Substitutions in a nanobody designed against Delphacidae Protein C10

Target, Protein C10 from Delphacidae (possibly a single domain): MAMSDSNVNFTVETAKAALTDILATLNNEENSTKLEEAKENVGNDMLKMMQYIFPLVVQIQMDVIKKYGFADNREGIIQFTQHIVAMEKEDPCIADLHSQLRAIFLPPVSIATAASL

Starting nanobody: QVQLVESGGGLVQTGGSLRLSCAASGRTSDIFAMGWFRQAPGKEREFVSSILWYDPVAFYANSVKGRFTISRDNAKNTVYLQMNSLKAEDTAVYYCAAGLDPFGPPNDPSEYNYWGQGTQVTVSS

This is the structural model for those sequences.
């Protein structure tokens, strides 16, 4: 869709800043400890990892994206992610940052091809 | 309000394939994830697969990984479940589900607000 009436003036540079901010927040001492404890306690049980990790990642994304002009709700997460998905097709740095984010809330094996429960 | 309509169920022999479809209508902008669950007679409903609507990341139950593929067509507001190498234990009623909560795990049925009526899949030897 080639419309010019976007709700958010969101550039590649601010997208990089937002993704970096999300990753930094997820990797701070508090959250990285939670993530490591979850991985150690549940091992490779992907359903349990999804149950403990996914809500944390989504909440942190919502907290960060409001600083970049998105609503801190369902619509904001969707709009933010749609921008990122479009941008990663053309920008390798965006693609790399987004891949790092996906790896945090997905099972450690892979995205969609070799993942197990 | 979201309405879900499943199709594609049926009878198939072991090793065969089926493709399920689930068309969503209504307030589809409210959807965060769509997925498939199944329930065999005398068993609890179990997770099969789900896909995030805004980011095409898919999740699979271990029992179907490598055999089933979930996909979506955003223009048609439809998700598909391609089911290959079917086994007798895949026999169940398959339900399409749509969830609204960005905080809910995609494999938890309590996180899904809208459900289809189900379509029967029967795998015979």
């Amino acid at each position: 869709m080639a419309m010019s009436d976007s709700n958010v003036n969101f550039t590649v540079e601010t997208a990089k800043a937002a993704l970096t901010d999300i990753l930094a927040t997820l990797n701070n001492e508090e959250n990285s400890t939670k993530l490591e404890e979850a991985k150690e306690n549940v091992g490779n049980d992907m359903l349990k990892m999804m149950q403990y990790i996914f809500p944390l990642v989504v909440q942190i994304q919502m907290d960060v994206i409001k600083k970049y002009g998105f609503a801190d709700n369902r619509e904001g997460i969707i709009q933010f992610t749609q921008h990122i998905v479009a941008m990663e097709k053309e920008d390798p740095c965006i693609a790399d940052l987004h891949s790092q984010l996906r790896a945090i809330f997905l099972p450690p094996v892979s995205i969609a091809t070799a993942a197990s429960l | 309000q979201v309405q879900l309509v499943e199709s594609g169920g049926g009878l198939v022999q072991t090793g065969g394939s089926l493709r399920l479809s689930c068309a969503a209508s209504g307030r589809t902008s409210d959807i965060f994830a769509m997925g498939w669950f199944r329930q065999a007679p005398g068993k609890e409903r179990e997770f099969v697969s789900s896909i995030l609507w805004y980011d095409p990341v898919a999740f699979y139950a271990n029992s179907v990984k490598g055999r089933f593929t979930i996909s979506r067509d955003n223009a048609k507001n439809t998700v598909y479940l391609q089911m290959n190498s079917l086994k007798a234990e895949d026999t169940a009623v398959y339900y399409c589900a749509a969830g609204l909560d960005p905080f809910g795990p995609p494999n938890d049925p309590s996180e899904y607000n809208y459900w289809g009526q189900g379509t029967q899949v029967t795998v015979s030897s």

The site was mostly helical. It combined a hydrophobic surface, including target Leu47, Met50, Phe54, Val58, Met62, Ile77 and Ile78, with the positive charges of target Arg74 and Arg102. The starting nanobody met it mainly through the CDR2 and CDR3 loops, with contributions from CDR1 and the framework. Residues are numbered sequentially along each chain, not by an antibody scheme. Nothing here was made or assayed, and all structures and binding effects are predictions.

The first trial put tryptophan in place of both Pro102 and Asn107 in CDR3, and predicted affinity fell. Binder Pro102 had packed against target Arg74, and binder Asn107 against target Leu47 and Met50. The variant could not be placed reliably on the target. Either large ring may have been hard to accommodate, but their effects were not separated.

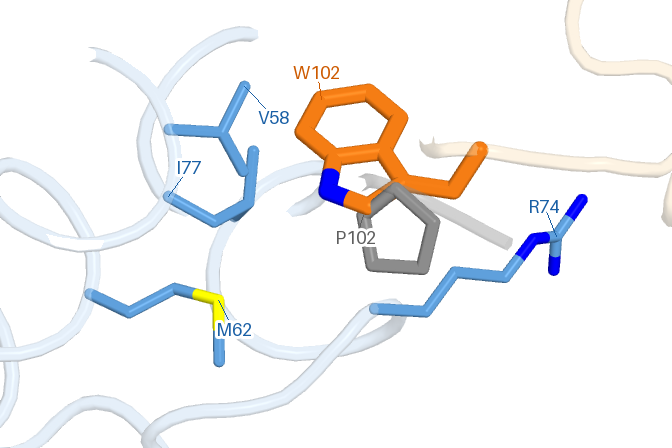
Tryptophan in place of binder Pro102 near target Val58, Met62, Arg74 and Ile77, with the old side chain gray, the new one orange and target residues blue. Here and below, any dashes link polar atoms that lie close in one sampled model; a bond that most other predictions lack is treated as absent in the text.

With histidine in place of Tyr54 in CDR2, the design was expected to be a weaker binder. The tyrosine had rested on target Ile78, and a smaller, more polar ring may cover that hydrophobic side chain less well. No dependable pose was available to check this.

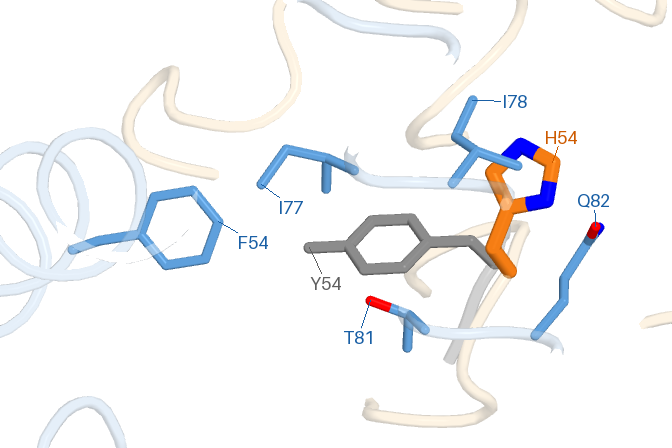
Histidine in place of binder Tyr54, laid onto the earlier pose near target Phe54, Ile77, Ile78, Thr81 and Gln82.

Arginine in place of Leu100 and leucine in place of Pro102, both in CDR3, lowered predicted affinity. Binder Leu100 had only grazed target Arg74, while binder Pro102 packed on it. The variant's position was uncertain, so repulsion between the arginines and loss of the proline's rigidity both remained possible causes.

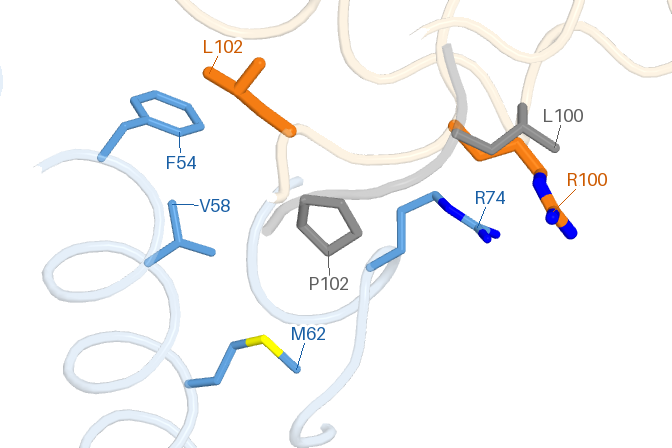
Leucine in place of binder Pro102 and arginine in place of Leu100, laid onto the earlier pose near target Phe54, Val58, Met62 and Arg74.

Alanine in place of Phe32 in CDR1 left predicted affinity about the same, and the starting design remained the current lead. The ring had packed on target Phe54 and Ile77, whereas alanine made no lasting contact. Binder Phe103 also lost target Gln59, but binder Asp30 gained a backbone hydrogen bond to target Arg74. The ring therefore appeared dispensable here, perhaps because the new bond compensated.

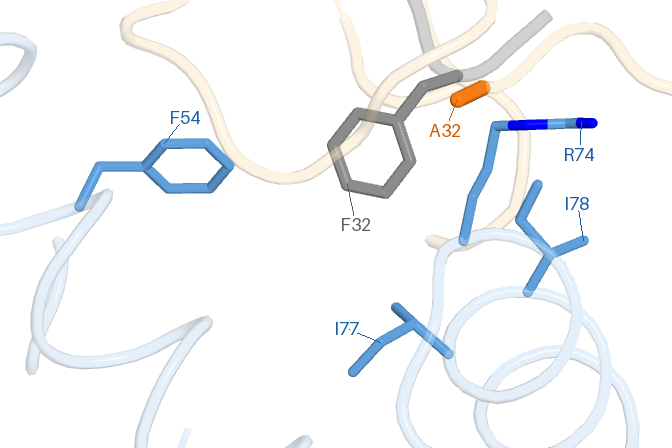
Alanine in place of binder Phe32 near target Phe54, Arg74, Ile77 and Ile78.

Alanine in place of Gly104 in CDR3 raised predicted affinity, and this variant became the current lead. Both residues merely brushed target Phe54. Elsewhere, binder Asp30 gained a backbone hydrogen bond to target Arg74 and binder Asn107 bonded to the backbone of target Leu47, while binder Phe32 left target Phe54. Alanine is less flexible than glycine, so it may have helped by steadying the loop.

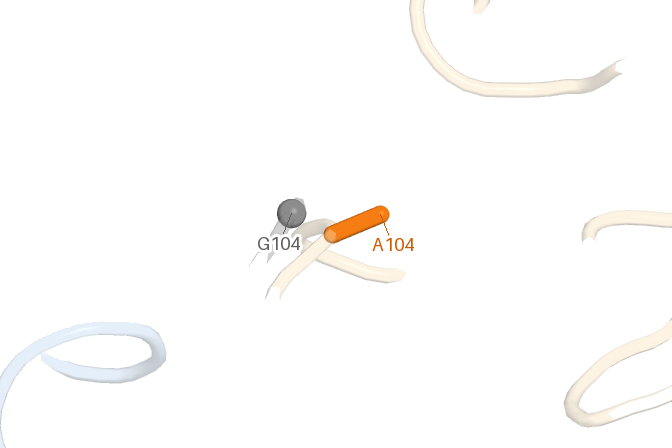
Alanine in place of binder Gly104, with no target residue close enough to be drawn.

Proline in place of the new Ala104 was expected to give a much weaker binder, and no convincing complex emerged. Since the alanine had hardly touched the target, the cause probably lay in the loop. Proline restricts the backbone severely and lacks an amide hydrogen, and may have imposed an unsuitable shape.

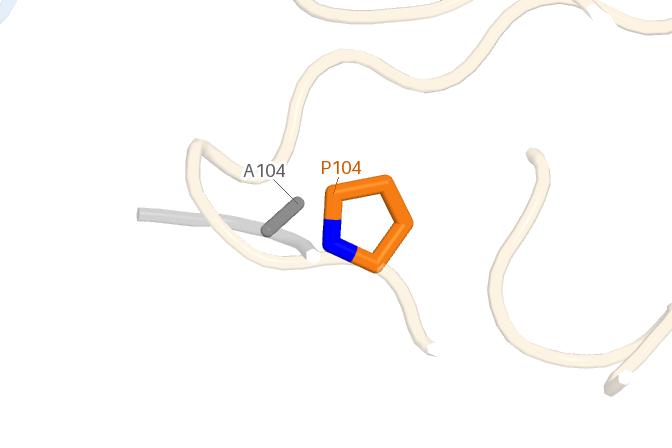
Proline in place of binder Ala104, with no target residue close enough to be drawn.

With arginine in place of Asp30 in CDR1, predicted affinity fell sharply. The aspartate had made a backbone hydrogen bond to target Arg74. The variant had no trustworthy pose, but a positive charge beside that arginine would plausibly be repelled.

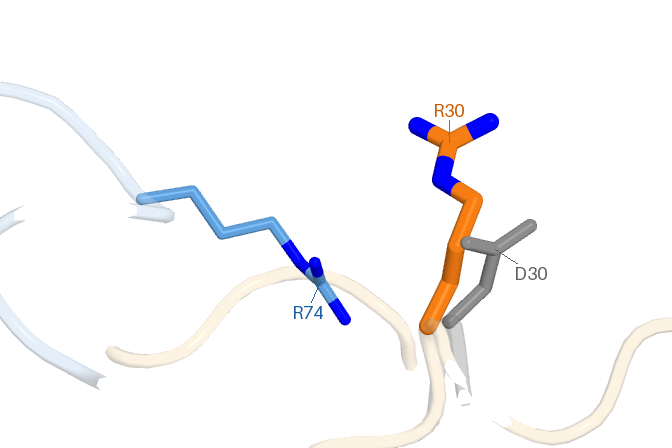
Arginine in place of binder Asp30, laid onto the earlier pose near target Arg74.

Leucine in place of Phe32 in CDR1, together with tyrosine in place of Phe59 in CDR2, reduced predicted affinity. Binder residue 32 kept target Ile78 but traded Ile77 for Arg74. Binder residue 59 kept target Leu106 but lost Met50, and binder Tyr54 shifted from target Gln82 to Thr81. The added hydroxyl may have suited its hydrophobic surroundings poorly, although neither substitution was tested alone.

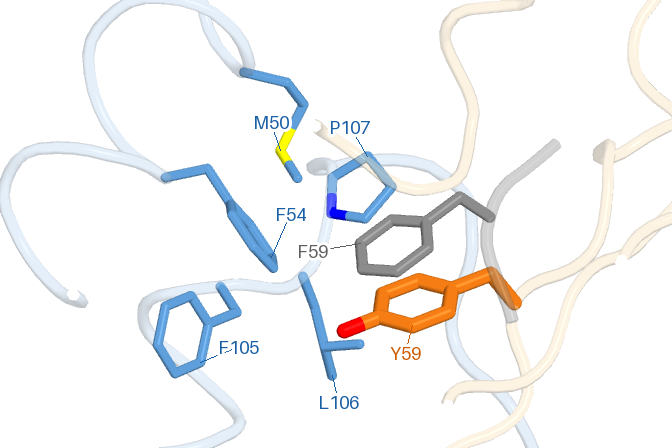
Tyrosine in place of binder Phe59 near target Met50, Phe54, Phe105, Leu106 and Pro107.

A much weaker binder was expected with serine in place of Tyr54. The tyrosine had packed on target Ile78 and Gln82, and the variant could not be positioned with confidence. Along with the histidine result, this suggested that the position needed a large aromatic surface that a hydroxyl alone could not replace.

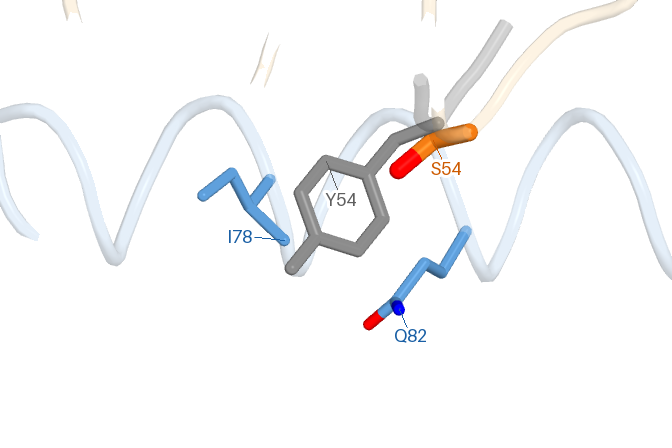
Serine in place of binder Tyr54, laid onto the earlier pose near target Ile78 and Gln82.

Leucine in place of Phe103 in CDR3 increased predicted affinity and was carried into the current lead. Leucine kept the packing on target Val58, Gln59 and Met62 and gave up Pro55. Binder Leu52 and Phe59 gained contact with target Phe54, and binder Pro102 with target Ile77. The smaller hydrophobic side chain may have let its neighbours settle closer to the target.

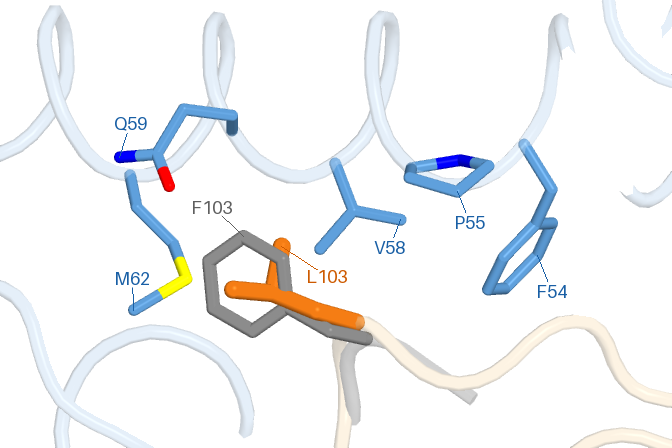
Leucine in place of binder Phe103 near target Phe54, Pro55, Val58, Gln59 and Met62.

Predicted affinity fell with glycine in place of Leu103 and aspartate in place of Asn107. Glycine only skimmed target Pro55 and Val58, giving up the leucine's packing on Val58, Gln59 and Met62. Aspartate still lay against target Leu47 and Met50, but brought a charge to that nonpolar surface. Either change could account for the decline.

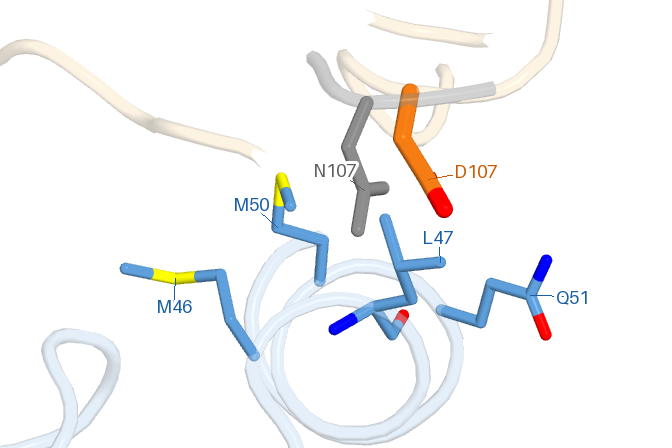
Aspartate in place of binder Asn107 near target Met46, Leu47, Met50 and Gln51.

Glutamine in place of Pro56 and serine in place of Phe59, both in CDR2, produced a large drop in predicted affinity, with no reliable pose. Binder Pro56 had been marginal to target Arg102, but binder Phe59 had packed among target Met50, Phe54, Phe105 and Leu106. Emptying that hydrophobic cluster was a plausible cause, though losing the proline may also have disturbed the loop.

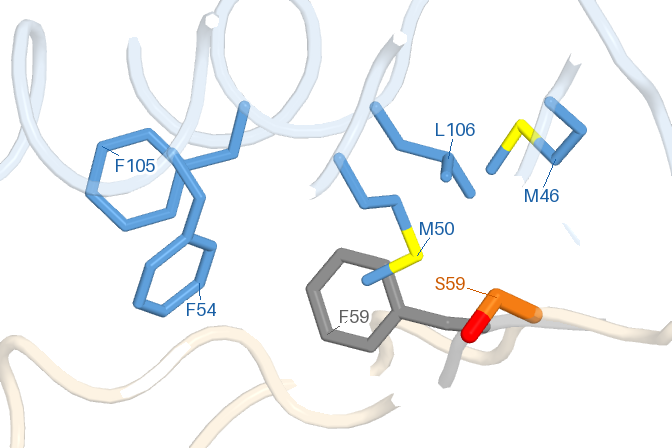
Serine in place of binder Phe59 near target Met46, Met50, Phe54, Phe105 and Leu106.

Tyrosine in place of Leu52 in CDR2 was expected to make a far weaker binder. The leucine had packed on target Phe54, and the larger ring with its polar tip may not have fitted there. This remained conjecture because the variant's placement was unresolved.

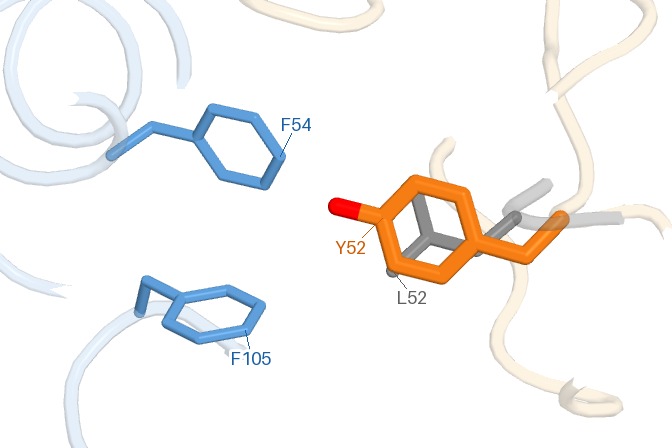
Tyrosine in place of binder Leu52 near target Phe54 and Phe105.

With glutamate in place of Ala58 in CDR2 and serine in place of Pro102 in CDR3, predicted affinity fell steeply. Binder residue 58 scarcely touched target Leu106 before or after. Serine kept target Arg74 but lost Ile77, and binder Tyr54 moved from target Gln82 to Thr81. These modest changes did not fully explain so large a fall, to which a looser loop or the new charge may have contributed.

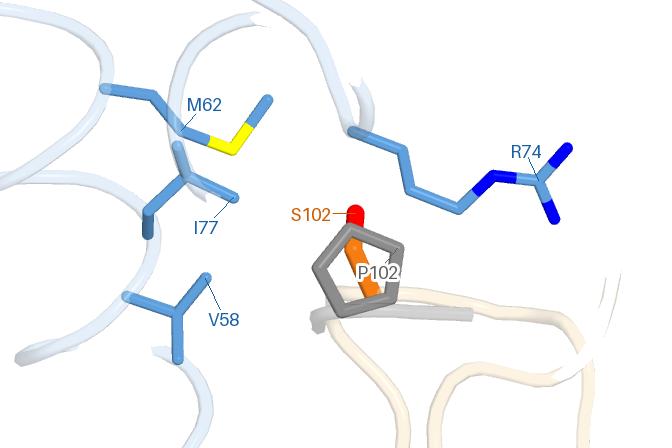
Serine in place of binder Pro102 near target Val58, Met62, Arg74 and Ile77.

Proline in place of Phe59 in CDR2, combined with leucine in place of Pro105 in CDR3, greatly lowered predicted affinity and left the pose in doubt. The pair removed the ring that filled the cluster around target Met50 and Phe105, and the proline that lay on target Gln51 and Pro55. Both substitutions could also have altered the backbone, so neither could be singled out.

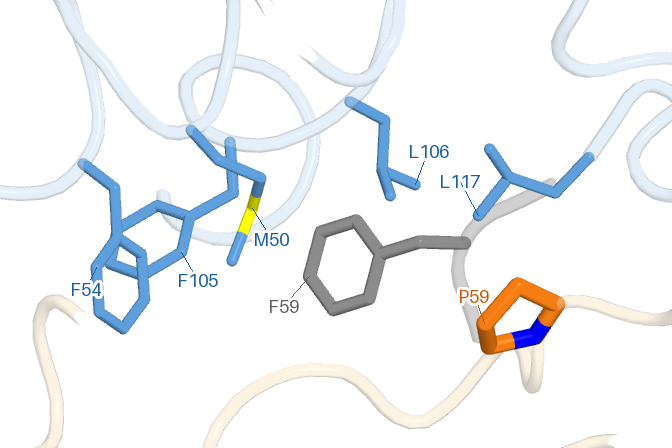
Proline in place of binder Phe59 near target Met50, Phe54, Phe105, Leu106 and Leu117.

Leucine in place of both Gly99 and Pro106 in CDR3 was expected to give a stronger binder, and the pair entered the current lead. Binder residue 99 made no steady target contact in either form, and binder residue 106 stayed on target Phe54. Binder Phe32 moved from target Ile78 to Phe54, binder Asp55 gained target Val85, and binder Pro105 lost target Pro55. Better packing within the loop or against target Phe54 could explain the gain, but neither leucine was isolated.

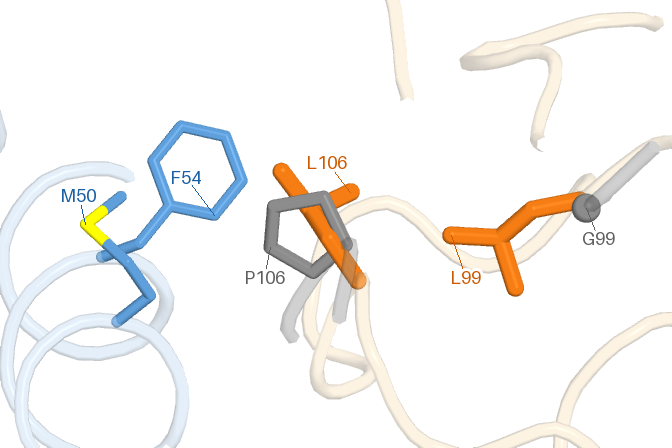
Leucine in place of binder Gly99 and Pro106 near target Met50 and Phe54.

With phenylalanine back in place of Leu103, predicted affinity fell a long way. The ring touched the same target residues, Val58, Gln59 and Met62, but binder Pro102 lost target Ile77. That contact had appeared when leucine was introduced, supporting the inference that the bulkier ring held the neighbouring loop away.

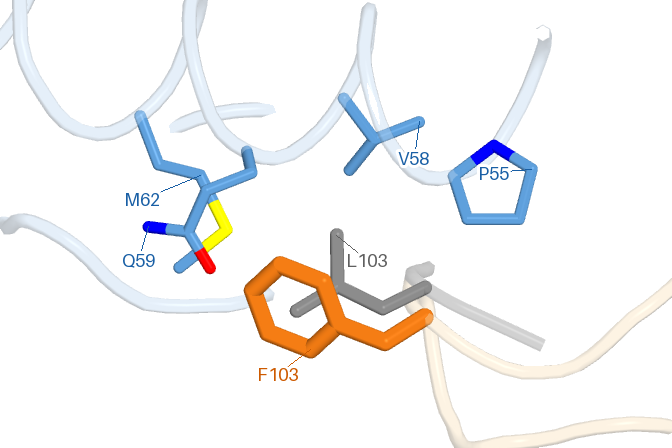
Phenylalanine in place of binder Leu103 near target Pro55, Val58, Gln59 and Met62.

Asparagine in place of Asp30 was expected to yield a weaker binder. In the current lead, the aspartate made both a backbone hydrogen bond and a salt bridge with target Arg74. Asparagine, similar in size but neutral, kept only the hydrogen bond. Together with the larger loss for arginine, this pointed to a preference for negative charge.

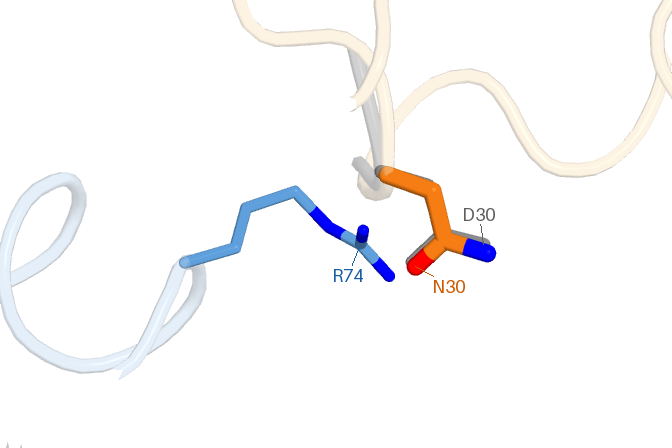
Asparagine in place of binder Asp30 near target Arg74.

The best design overall carried leucine in place of Gly99, Phe103 and Pro106, and alanine in place of Gly104, all in CDR3. It was expected to be a much stronger binder than the starting design, although its modelled interface was only moderately confident.

Final nanobody: QVQLVESGGGLVQTGGSLRLSCAASGRTSDIFAMGWFRQAPGKEREFVSSILWYDPVAFYANSVKGRFTISRDNAKNTVYLQMNSLKAEDTAVYYCAALLDPLAPLNDPSEYNYWGQGTQVTVSS

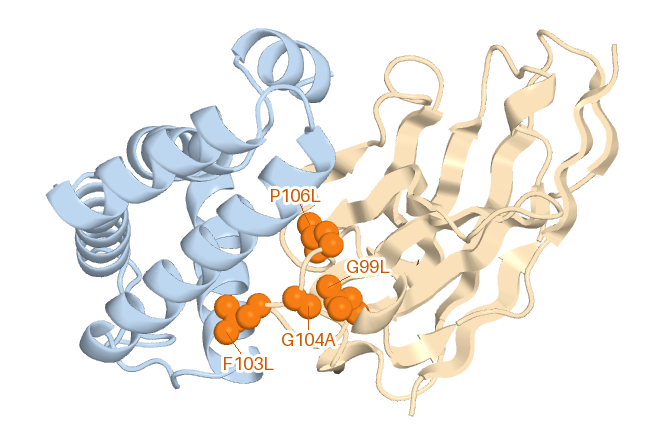
The whole final complex, with the target pale blue, the binder pale orange and side chains that differ from the start as orange spheres.

The predictions favored hydrophobic side chains of well-matched size across this site. Target Phe54 was covered by binder Phe32, Leu52, Phe59 and Leu106, although Phe32 had been dispensable in the starting design. Binder position 103 did best with leucine against target Val58, Gln59 and Met62, and position 54 with tyrosine against target Ile78 and Gln82. Binder Phe59 and Pro102 appeared worth keeping, though they were only replaced in paired substitutions. Within CDR3, alanine at 104 and the leucine pair at 99 and 106 were favored.

At the target's arginines, the modelled interface used acidic side chains. Binder Asp30 paired with target Arg74, and binder Asp55, which was never varied, paired with target Arg102 and hydrogen-bonded to His98. At the hydrophobic end, target Leu47 was met by framework Phe47 and by binder Asn107, which also bonded to its backbone. On the binder, the predictions argued against neutral or positive residues at 30, smaller polar residues at 54, tyrosine at 52, phenylalanine at 103 and proline at 104.